User: The target is a cupin domain-containing protein from Actinomycetes.

Target sequence: MTIVVEFPPGDPGTPPHRHPGPAFGYVLEGEMVFELEGEPPRVLRAGDVFWEPGGDVIHYQDGNHRDDVPVKYTVTMFCDPDKPMLTLVEEDELARRASRRVPA

Starting nanobody binder, numbered sequentially: EVQLQESGGGLVQAGGSLRLSCAASGRTDSTYVMGWFRQAPGKEREFVAEIYWSIPATYYADSVKGRFTISRDNAKNTVYLQMNSLKPEDTAVYYCAAAGKDEGGFRYWGQGTQVTVSS

Backbone model:
């Protein structure tokens, strides 16, 4: 399935979460902060793509890098359509996983 | 152990609007996300929109983004789908669904409400 995500200026995006399966993204407008567990955060711009494996990998950041323009991107998920597209990660698990994050 | 009841379907002209409602009852305290799906005759059921209880997050299929709005009323345990700028391609049975944190998917489904968009 494919969704369109739009965050207004300054929006930090979705809290840390997991996806049930692989996802492919394409940035349409603006700038996105993209961070997966085990990789440093990156800024993605219009025309950039991203991929995430899903499953156990925590997706830390997906929000708007800019405070003056919106960000808009598509996400195509390769998963069971009957599953929620994300599950939030509880604070106690985030604390246990924190050492796996890579600083910018 | 969660029951879902949809309402608000009907016949509408292209360009028109409808508002669907989904009332949840039973053990709703374990539900963390609710969504709308639709199924046209001869097609597989497809995702339309979902809304999360604990964060201000909503998501939409690309085919409905900008036309449909999902919302909730926590006091009534009710989720809504406001459908604007309806097209004949939106004709389907619309299902409300819910998932619990420990259940691995949308496990609770309503019986569906028919939406028919005429040209």
């Amino acid at each position: 399935m494919t969704i369109v995500v739009e965050f207004p200026p300054g929006d930090p995006g979705t809290p840390p979460h997991r996806h049930p399966g692989p996802a492919f993204g394409y940035v349409l407008e603006g700038e996105m902060v993209f961070e997966l567990e085990g990789e440093p955060p990156r800024v993605l711009r219009a025309g950039d793509v991203f991929w995430e494996p899903g499953g156990d990998v925590i997706h830390y950041q997906d929000g708007n890098h800019r405070d003056d323009v919106p960000v808009k991107y598509t996400v195509t998920m390769f998963c069971d359509p009957d599953k929620p597209m994300l599950t939030l990660v509880e604070e106690d698990e985030l604390a246990r996983r924190a050492s796996r994050r890579v600083p910018a | 152990e969660v029951q879902l009841q949809e309402s608000g379907g009907g016949l509408v002209q292209a360009g028109g609007s409808l508002r669907l409602s989904c009332a949840a009852s039973g053990r709703t305290d374990s539900t963390y996300v609710m969504g709308w799906f639709r199924q046209a005759p001869g097609k597989e059921r497809e995702f339309v929109a979902e809304i999360y209880w604990s964060i201000p997050a909503t998501y939409y299929a690309d085919s409905v983004k900008g036309r449909f709005t999902i919302s909730r009323d926590n006091a009534k345990n009710t989720v809504y789908l406001q459908m604007n700028s309806l097209k004949p391609e939106d004709t389907a049975v619309y299902y409300c669904a819910a998932a619990g944190k420990d259940e691995g998917g949308f496990r609770y489904w309503g019986q569906g409400t028919q939406v028919t968009v005429s040209s």

Reply: All structures and outcomes here are computed predictions, not measurements.

User: What would you expect if A99P and G104V were applied to the binder?

Reply: Expect much weaker binding. In the parent, meaning the best design so far, CDR3 residue Ala99 rests against target Pro84, and Gly104 grazes target Lys83. The variant has no reliable pose. Both changes restrict the backbone and may distort the loop.

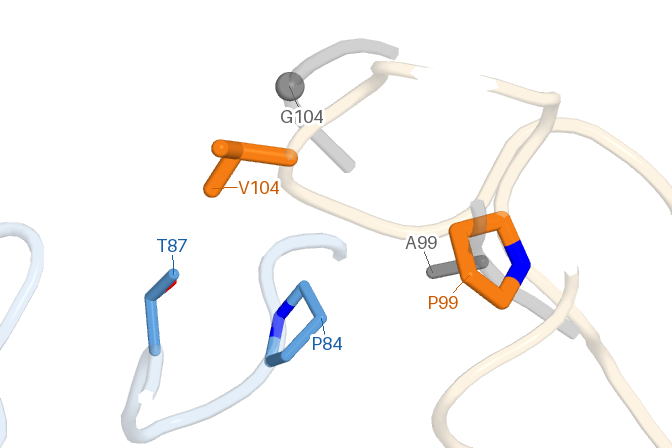
A99P and G104V are laid onto the parent's pose near target Pro84 and Thr87, with old side chains gray, new ones orange and target residues blue. Each close-up shows one of several predicted models, with close polar atoms joined by dashes; the discussion ignores those that don't recur across predictions.

User: What do Y32K and I55L do to affinity?

Reply: They reduce predicted affinity. The parent's Tyr32, in CDR1, lies against target Pro84, while Ile55, in CDR2, meets target Pro15 and Leu88. The variant cannot be placed confidently, so poorer nonpolar packing is only a possible cause.

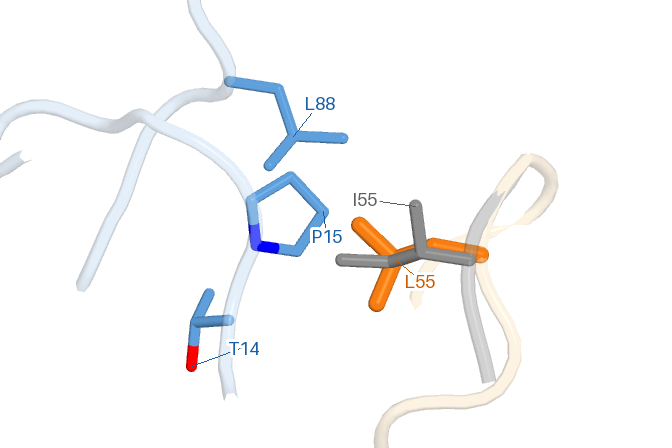
I55L is shown with target Thr14, Pro15 and Leu88.

User: Do D29L and G105R leave binding unchanged?

Reply: No, predicted binding goes up, and this variant becomes the parent. Gly105 only brushes the target's loop, whereas Arg105 forms a salt bridge with target Asp80 and packs against Asp82 and Lys83. An acidic patch plausibly suits arginine despite Lys83's nearby positive charge. Binder position 29 makes no lasting contact either way, but its contribution cannot be separated.

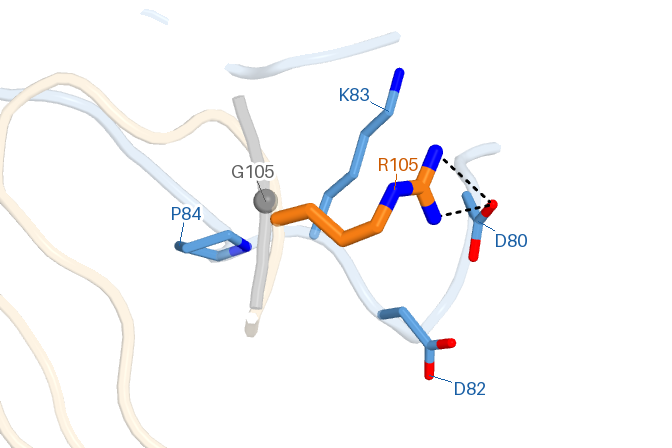
G105R is shown with target Asp80, Asp82, Lys83 and Pro84.

User: Are Y52I and Y59I likely to make the binder stickier?

Reply: No, it is predicted to be far less sticky, with no dependable pose. The parent's Tyr52 hydrogen-bonds to the backbone of target Met85 and Leu86. Its Tyr59 hydrogen-bonds to target Thr14 and packs against Ile3, Val5, Met85 and Leu86. Isoleucine is hydrophobic but lacks tyrosine's reach and hydroxyl, which may explain the loss.

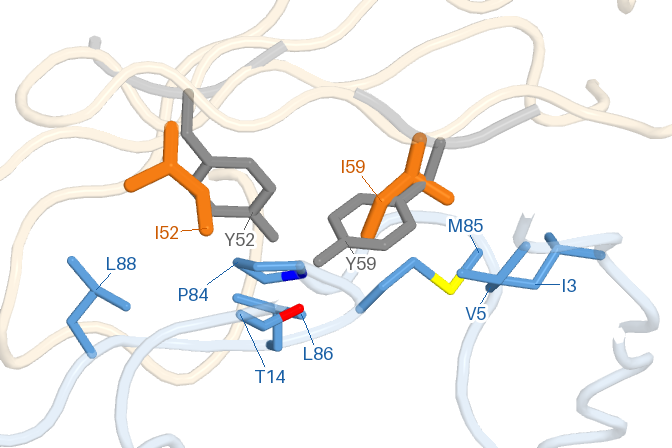
Y52I and Y59I appear near target Ile3, Val5, Thr14, Met85 and Leu86.

User: Assume E50L and Y59F were introduced. Is binding predicted to drop?

Reply: Yes, it is predicted to drop sharply, and the pose becomes uncertain. In the parent, Glu50 hydrogen-bonds to the target's Met85 backbone, and Tyr59 to target Thr14. Neither replacement side chain can do this, suggesting that at least one of these polar groups matters.

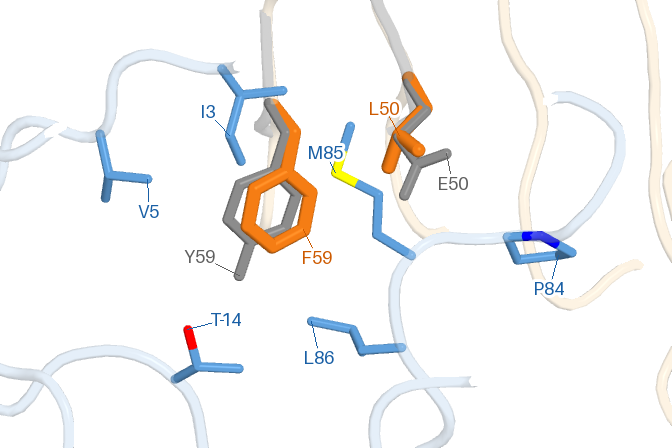
E50L and Y59F are laid onto the parent's pose near target Thr14, Met85 and Leu86.

User: What would you expect from E50H and R105M?

Reply: Expect far weaker binding. The changes remove both the carboxylate facing target Met85 and the positive charge paired with target Asp80. No trustworthy pose emerges, and either loss could be responsible.

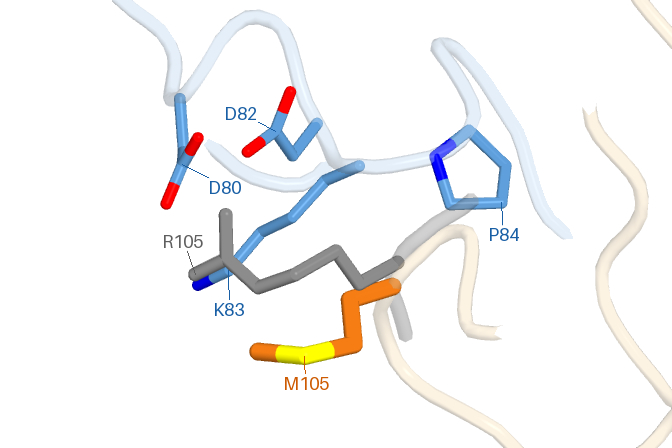
R105M is shown with target Asp80, Asp82, Lys83 and Pro84.

User: What do Y32P and Y52R do to affinity?

Reply: They greatly reduce predicted affinity. In this parent, Tyr32 touches target Thr87 and hydrogen-bonds to the Leu88 backbone, while Tyr52 holds target Met85 and Leu86. Proline may bend CDR1, and arginine may substitute poorly for a ring against leucine, but there is no reliable pose to check.

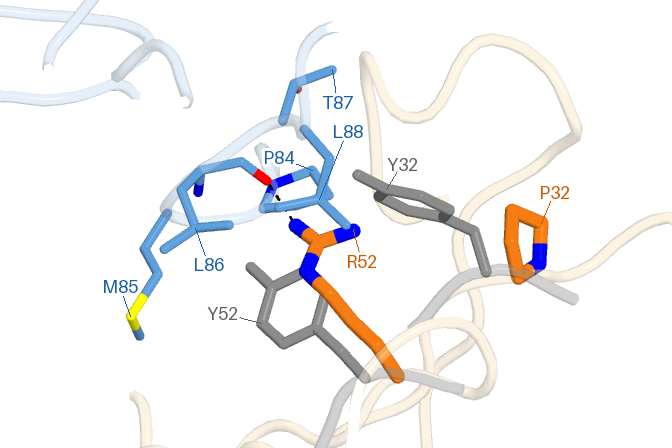
Y32P and Y52R appear beside the target stretch from Pro84 to Leu88.

User: Do Y59R and G104N leave binding unchanged?

Reply: No, computed binding falls steeply, leaving the pose unresolved. The parent's Tyr59 lies among target Ile3, Val5, Met85 and Leu86, a nonpolar patch that probably disfavors a charge. Binder Gly104 only skims the target, though asparagine there could also contribute.

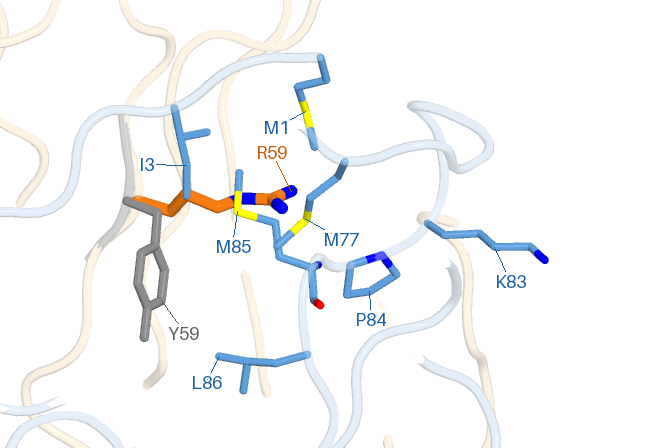
Y59R is laid onto the parent's pose near target Ile3, Met85 and Leu86.

User: Are Y32R and G104D likely to make the binder stickier?

Reply: Yes, it is predicted to be stickier, and both changes carry forward. Where Tyr32 meets target Thr87 and Leu88, Arg32 packs against target Pro84 and hydrogen-bonds to the Leu86 backbone. Its long stem and polar tip seem suited to that loop. Asp104, like glycine, only grazes target Lys83 and Pro84, and Arg105 stops packing against target Asp82. Neither change can take sole credit.

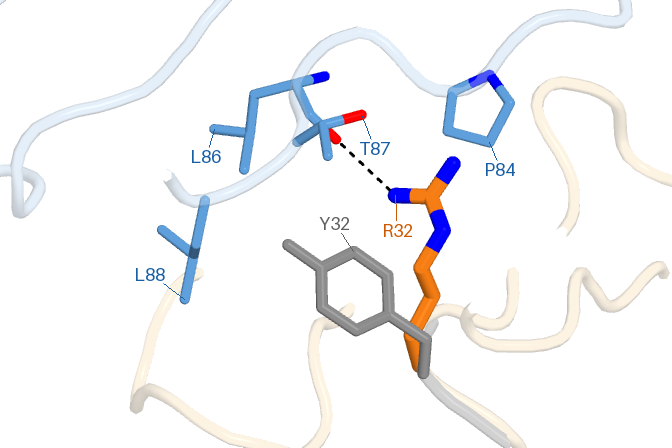
Y32R is shown with target Pro84, Leu86, Thr87 and Leu88.

User: Assume R32S and Y52Q were introduced. Is binding predicted to drop?

Reply: Yes, it is predicted to drop a long way. Ser32 loses arginine's hold on target Pro84 and Leu86, probably because it is too short. Gln52 still touches target Leu86 but makes neither of tyrosine's backbone hydrogen bonds, despite being polar.

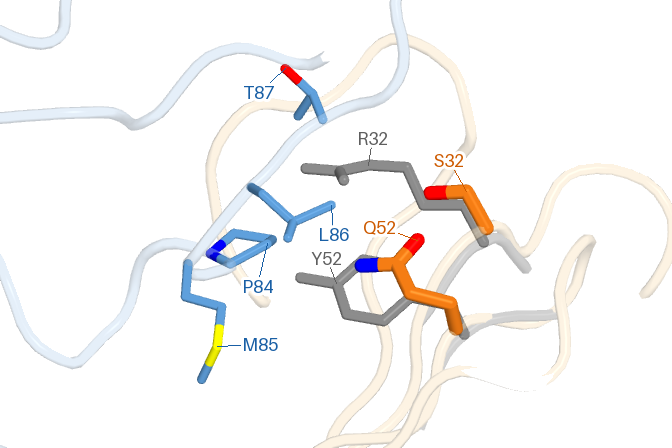
R32S and Y52Q appear with target Pro84, Met85, Leu86 and Thr87.

User: What would you expect from R32F and D104S?

Reply: Expect much weaker binding. Phe32 packs against target Thr87 and Leu88, giving up arginine's Pro84 contact and Leu86 backbone bond. Ser104 remains as peripheral as aspartate. Binder Lys101 gains a salt bridge with target Glu90, apparently without making up the difference.

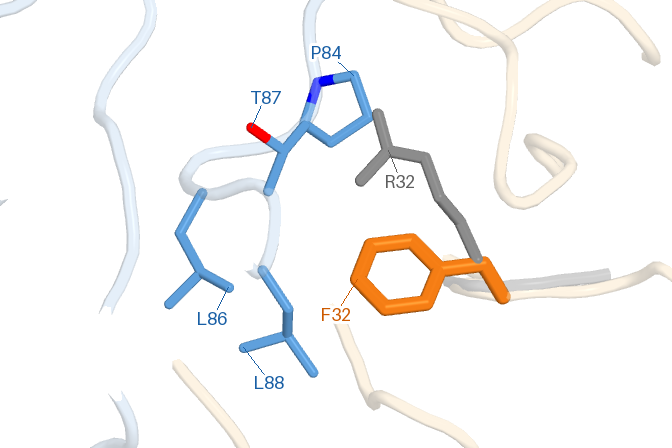
R32F is shown with target Pro84, Leu86, Thr87 and Leu88.

User: What do R105S and F106Y do to affinity?

Reply: They reduce modelled affinity. Ser105 trades the salt bridge with target Asp80 for a hydrogen bond to Lys83. Tyr106 keeps phenylalanine's backbone bond to target Asp82 and its packing along Asp82, Lys83 and Pro84. The contacts point toward binder position 105 without isolating it.

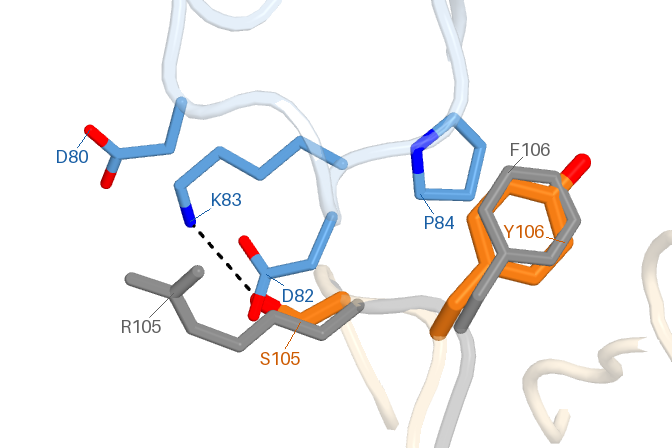
R105S and F106Y appear with target Asp80, Asp82, Lys83 and Pro84.

User: Do D104G and R105V leave binding unchanged?

Reply: No, predicted binding goes down sharply. Val105 still touches target Lys83 but cannot pair with Asp80, and binder Tyr52 loses its bond to target Met85. Binder position 104 hardly meets the target either way, although restoring glycine might loosen CDR3.

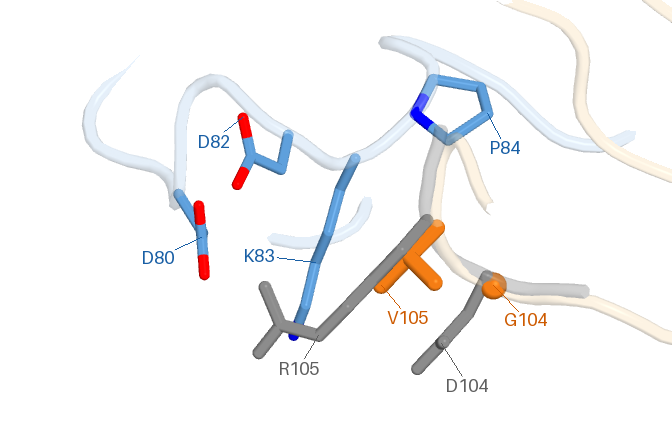
D104G and R105V appear with target Asp80, Asp82, Lys83 and Pro84.

User: Are E50H and D104L likely to make the binder stickier?

Reply: No, expect it to be far less sticky, with no settled pose. The parent's Glu50 packs against target Met85 and bonds to its backbone, while Asp104 is marginal. Histidine at binder position 50 again accompanies a large loss, suggesting a poor fit, though again it comes with another change.

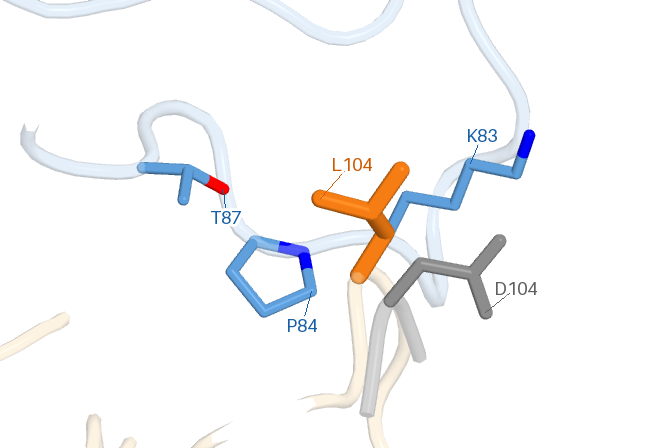
D104L is laid onto the parent's pose near target Lys83, Pro84 and Thr87.

User: Assume W53L and A57H were introduced. Is binding predicted to drop?

Reply: No, it is predicted to rise, making this the new parent. Ala57 has no stable contact, but His57 reaches target Phe7, Asp11 and Gly13 and hydrogen-bonds to Asp11. A compact polar ring plausibly suits this mixed patch. Binder Ile55 exchanges target Pro15 for Leu86, and Tyr59 releases target Ile3 and Val5. Neither Trp53 nor Leu53 steadily touches the target, though an indirect effect is possible.

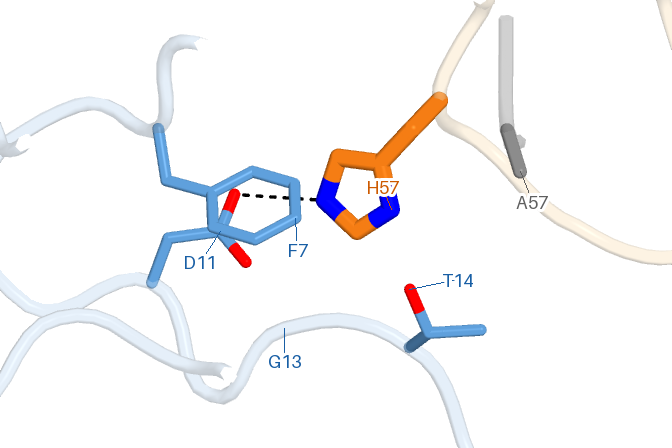
A57H is shown with target Phe7, Asp11, Gly13 and Thr14.

User: What would you expect from R105I and F106Y?

Reply: Expect roughly unchanged binding, so the parent stays. Ile105 loses the bridge to target Asp80 but packs against Asp82, Tyr106 keeps phenylalanine's contacts, and Ile55 returns from target Leu86 to Pro15. The bridge thus appears dispensable here, perhaps offset by new packing and less repulsion from target Lys83.

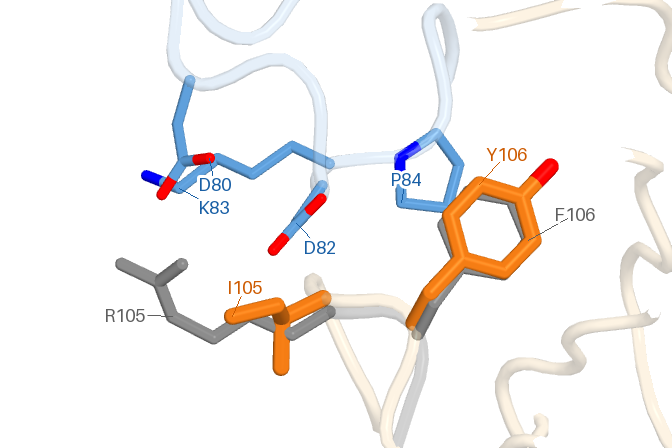
R105I and F106Y appear with target Asp80, Asp82, Lys83 and Pro84.

User: What do E50F and F106D do to affinity?

Reply: They cut predicted affinity severely, and no convincing pose remains. Phe50 cannot reproduce glutamate's hydrogen bond to target Met85. Asp106 removes the ring lying along target Asp82 to Pro84 and may repel Asp82.

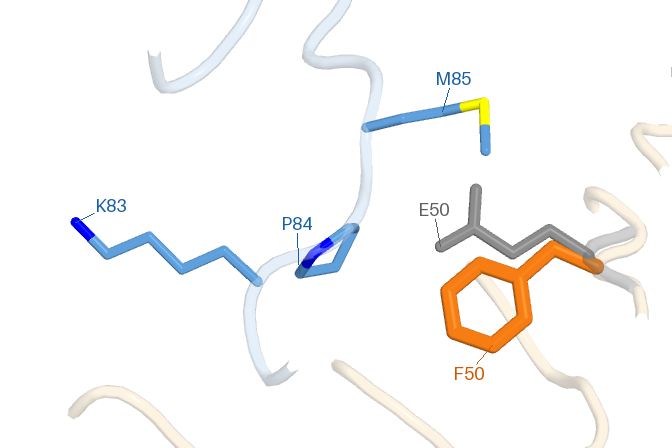
E50F is laid onto the parent's pose near target Lys83, Pro84 and Met85.

User: Do H57W and F106Y leave binding unchanged?

Reply: No, computed binding falls heavily, and the binder's placement becomes uncertain. Since Tyr106 preserves its contacts in other variants, suspicion falls on Trp57, which may be too bulky for histidine's place beside target Phe7, Asp11 and Gly13.

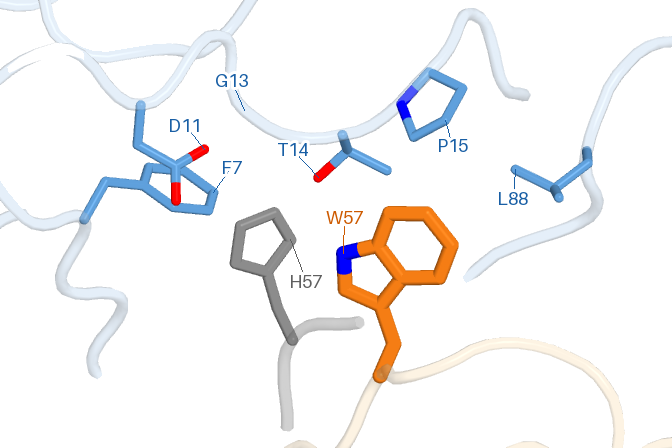
H57W is shown with target Phe7, Asp11, Gly13 and Thr14.

User: Are Y52F and H57L likely to make the binder stickier?

Reply: No, it is predicted to be much less sticky. Phe52 still packs against target Leu86 but, lacking the hydroxyl, loses the backbone bonds. Leu57 gives up histidine's bond to target Asp11 and merely brushes Thr14, Pro15 and Leu88. Binder Tyr59 regains target Ile3 and Val5, which apparently does not compensate.

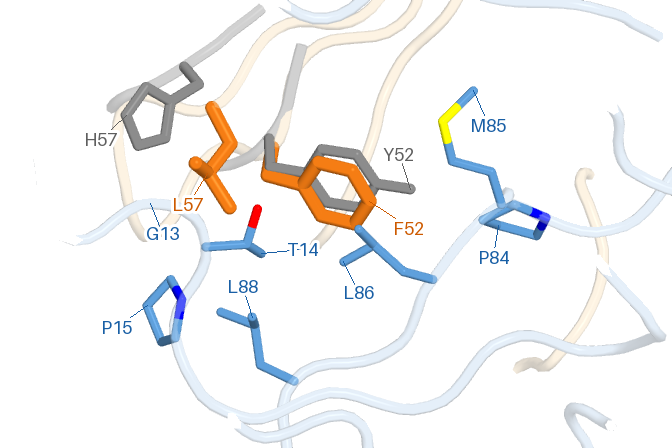
Y52F and H57L appear with target Thr14, Pro15, Met85, Leu86 and Leu88.

User: Which design is best overall?

Reply: The one carrying D29L, Y32R, W53L, A57H, G104D and G105R. It is predicted to bind far better than the start, with a confidently modelled interface.

Final sequence: EVQLQESGGGLVQAGGSLRLSCAASGRTLSTRVMGWFRQAPGKEREFVAEIYLSIPHTYYADSVKGRFTISRDNAKNTVYLQMNSLKPEDTAVYYCAAAGKDEDRFRYWGQGTQVTVSS

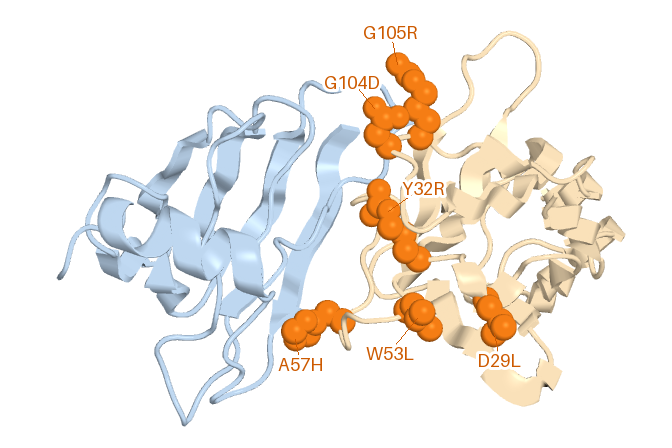
The final complex has the target pale blue and the binder pale orange, with side chains that differ from the start as orange spheres.

User: What does this target want from a binder?

Reply: The predictions favor packing combined with hydrogen bonds along the target loop from Asp80 to Leu88. Binder Arg32, Glu50 and Tyr52 supply polar tips that reach its backbone, Phe106 lays a ring along it, and Ile55 adds nonpolar contact. Binder Arg45 and Arg105 pair with target Asp82 and Asp80 respectively, although Ile105 with Tyr106 does about as well.

Nearby, they favor a compact polar ring at binder position 57, facing target Asp11, and tyrosine at 59, linking target Thr14 with Met85 and Leu86. Framework residues Phe47, Tyr60, Asp62 and Lys65 engage the target's first strand, but no variant probes them.

They disfavor stripping hydrogen-bonding groups from binder positions 32, 50, 52, 57 and 59, arginine at 52 or 59, tryptophan at 57, and proline at 32 or 99. Because the changes come in pairs, each single-position preference remains an inference.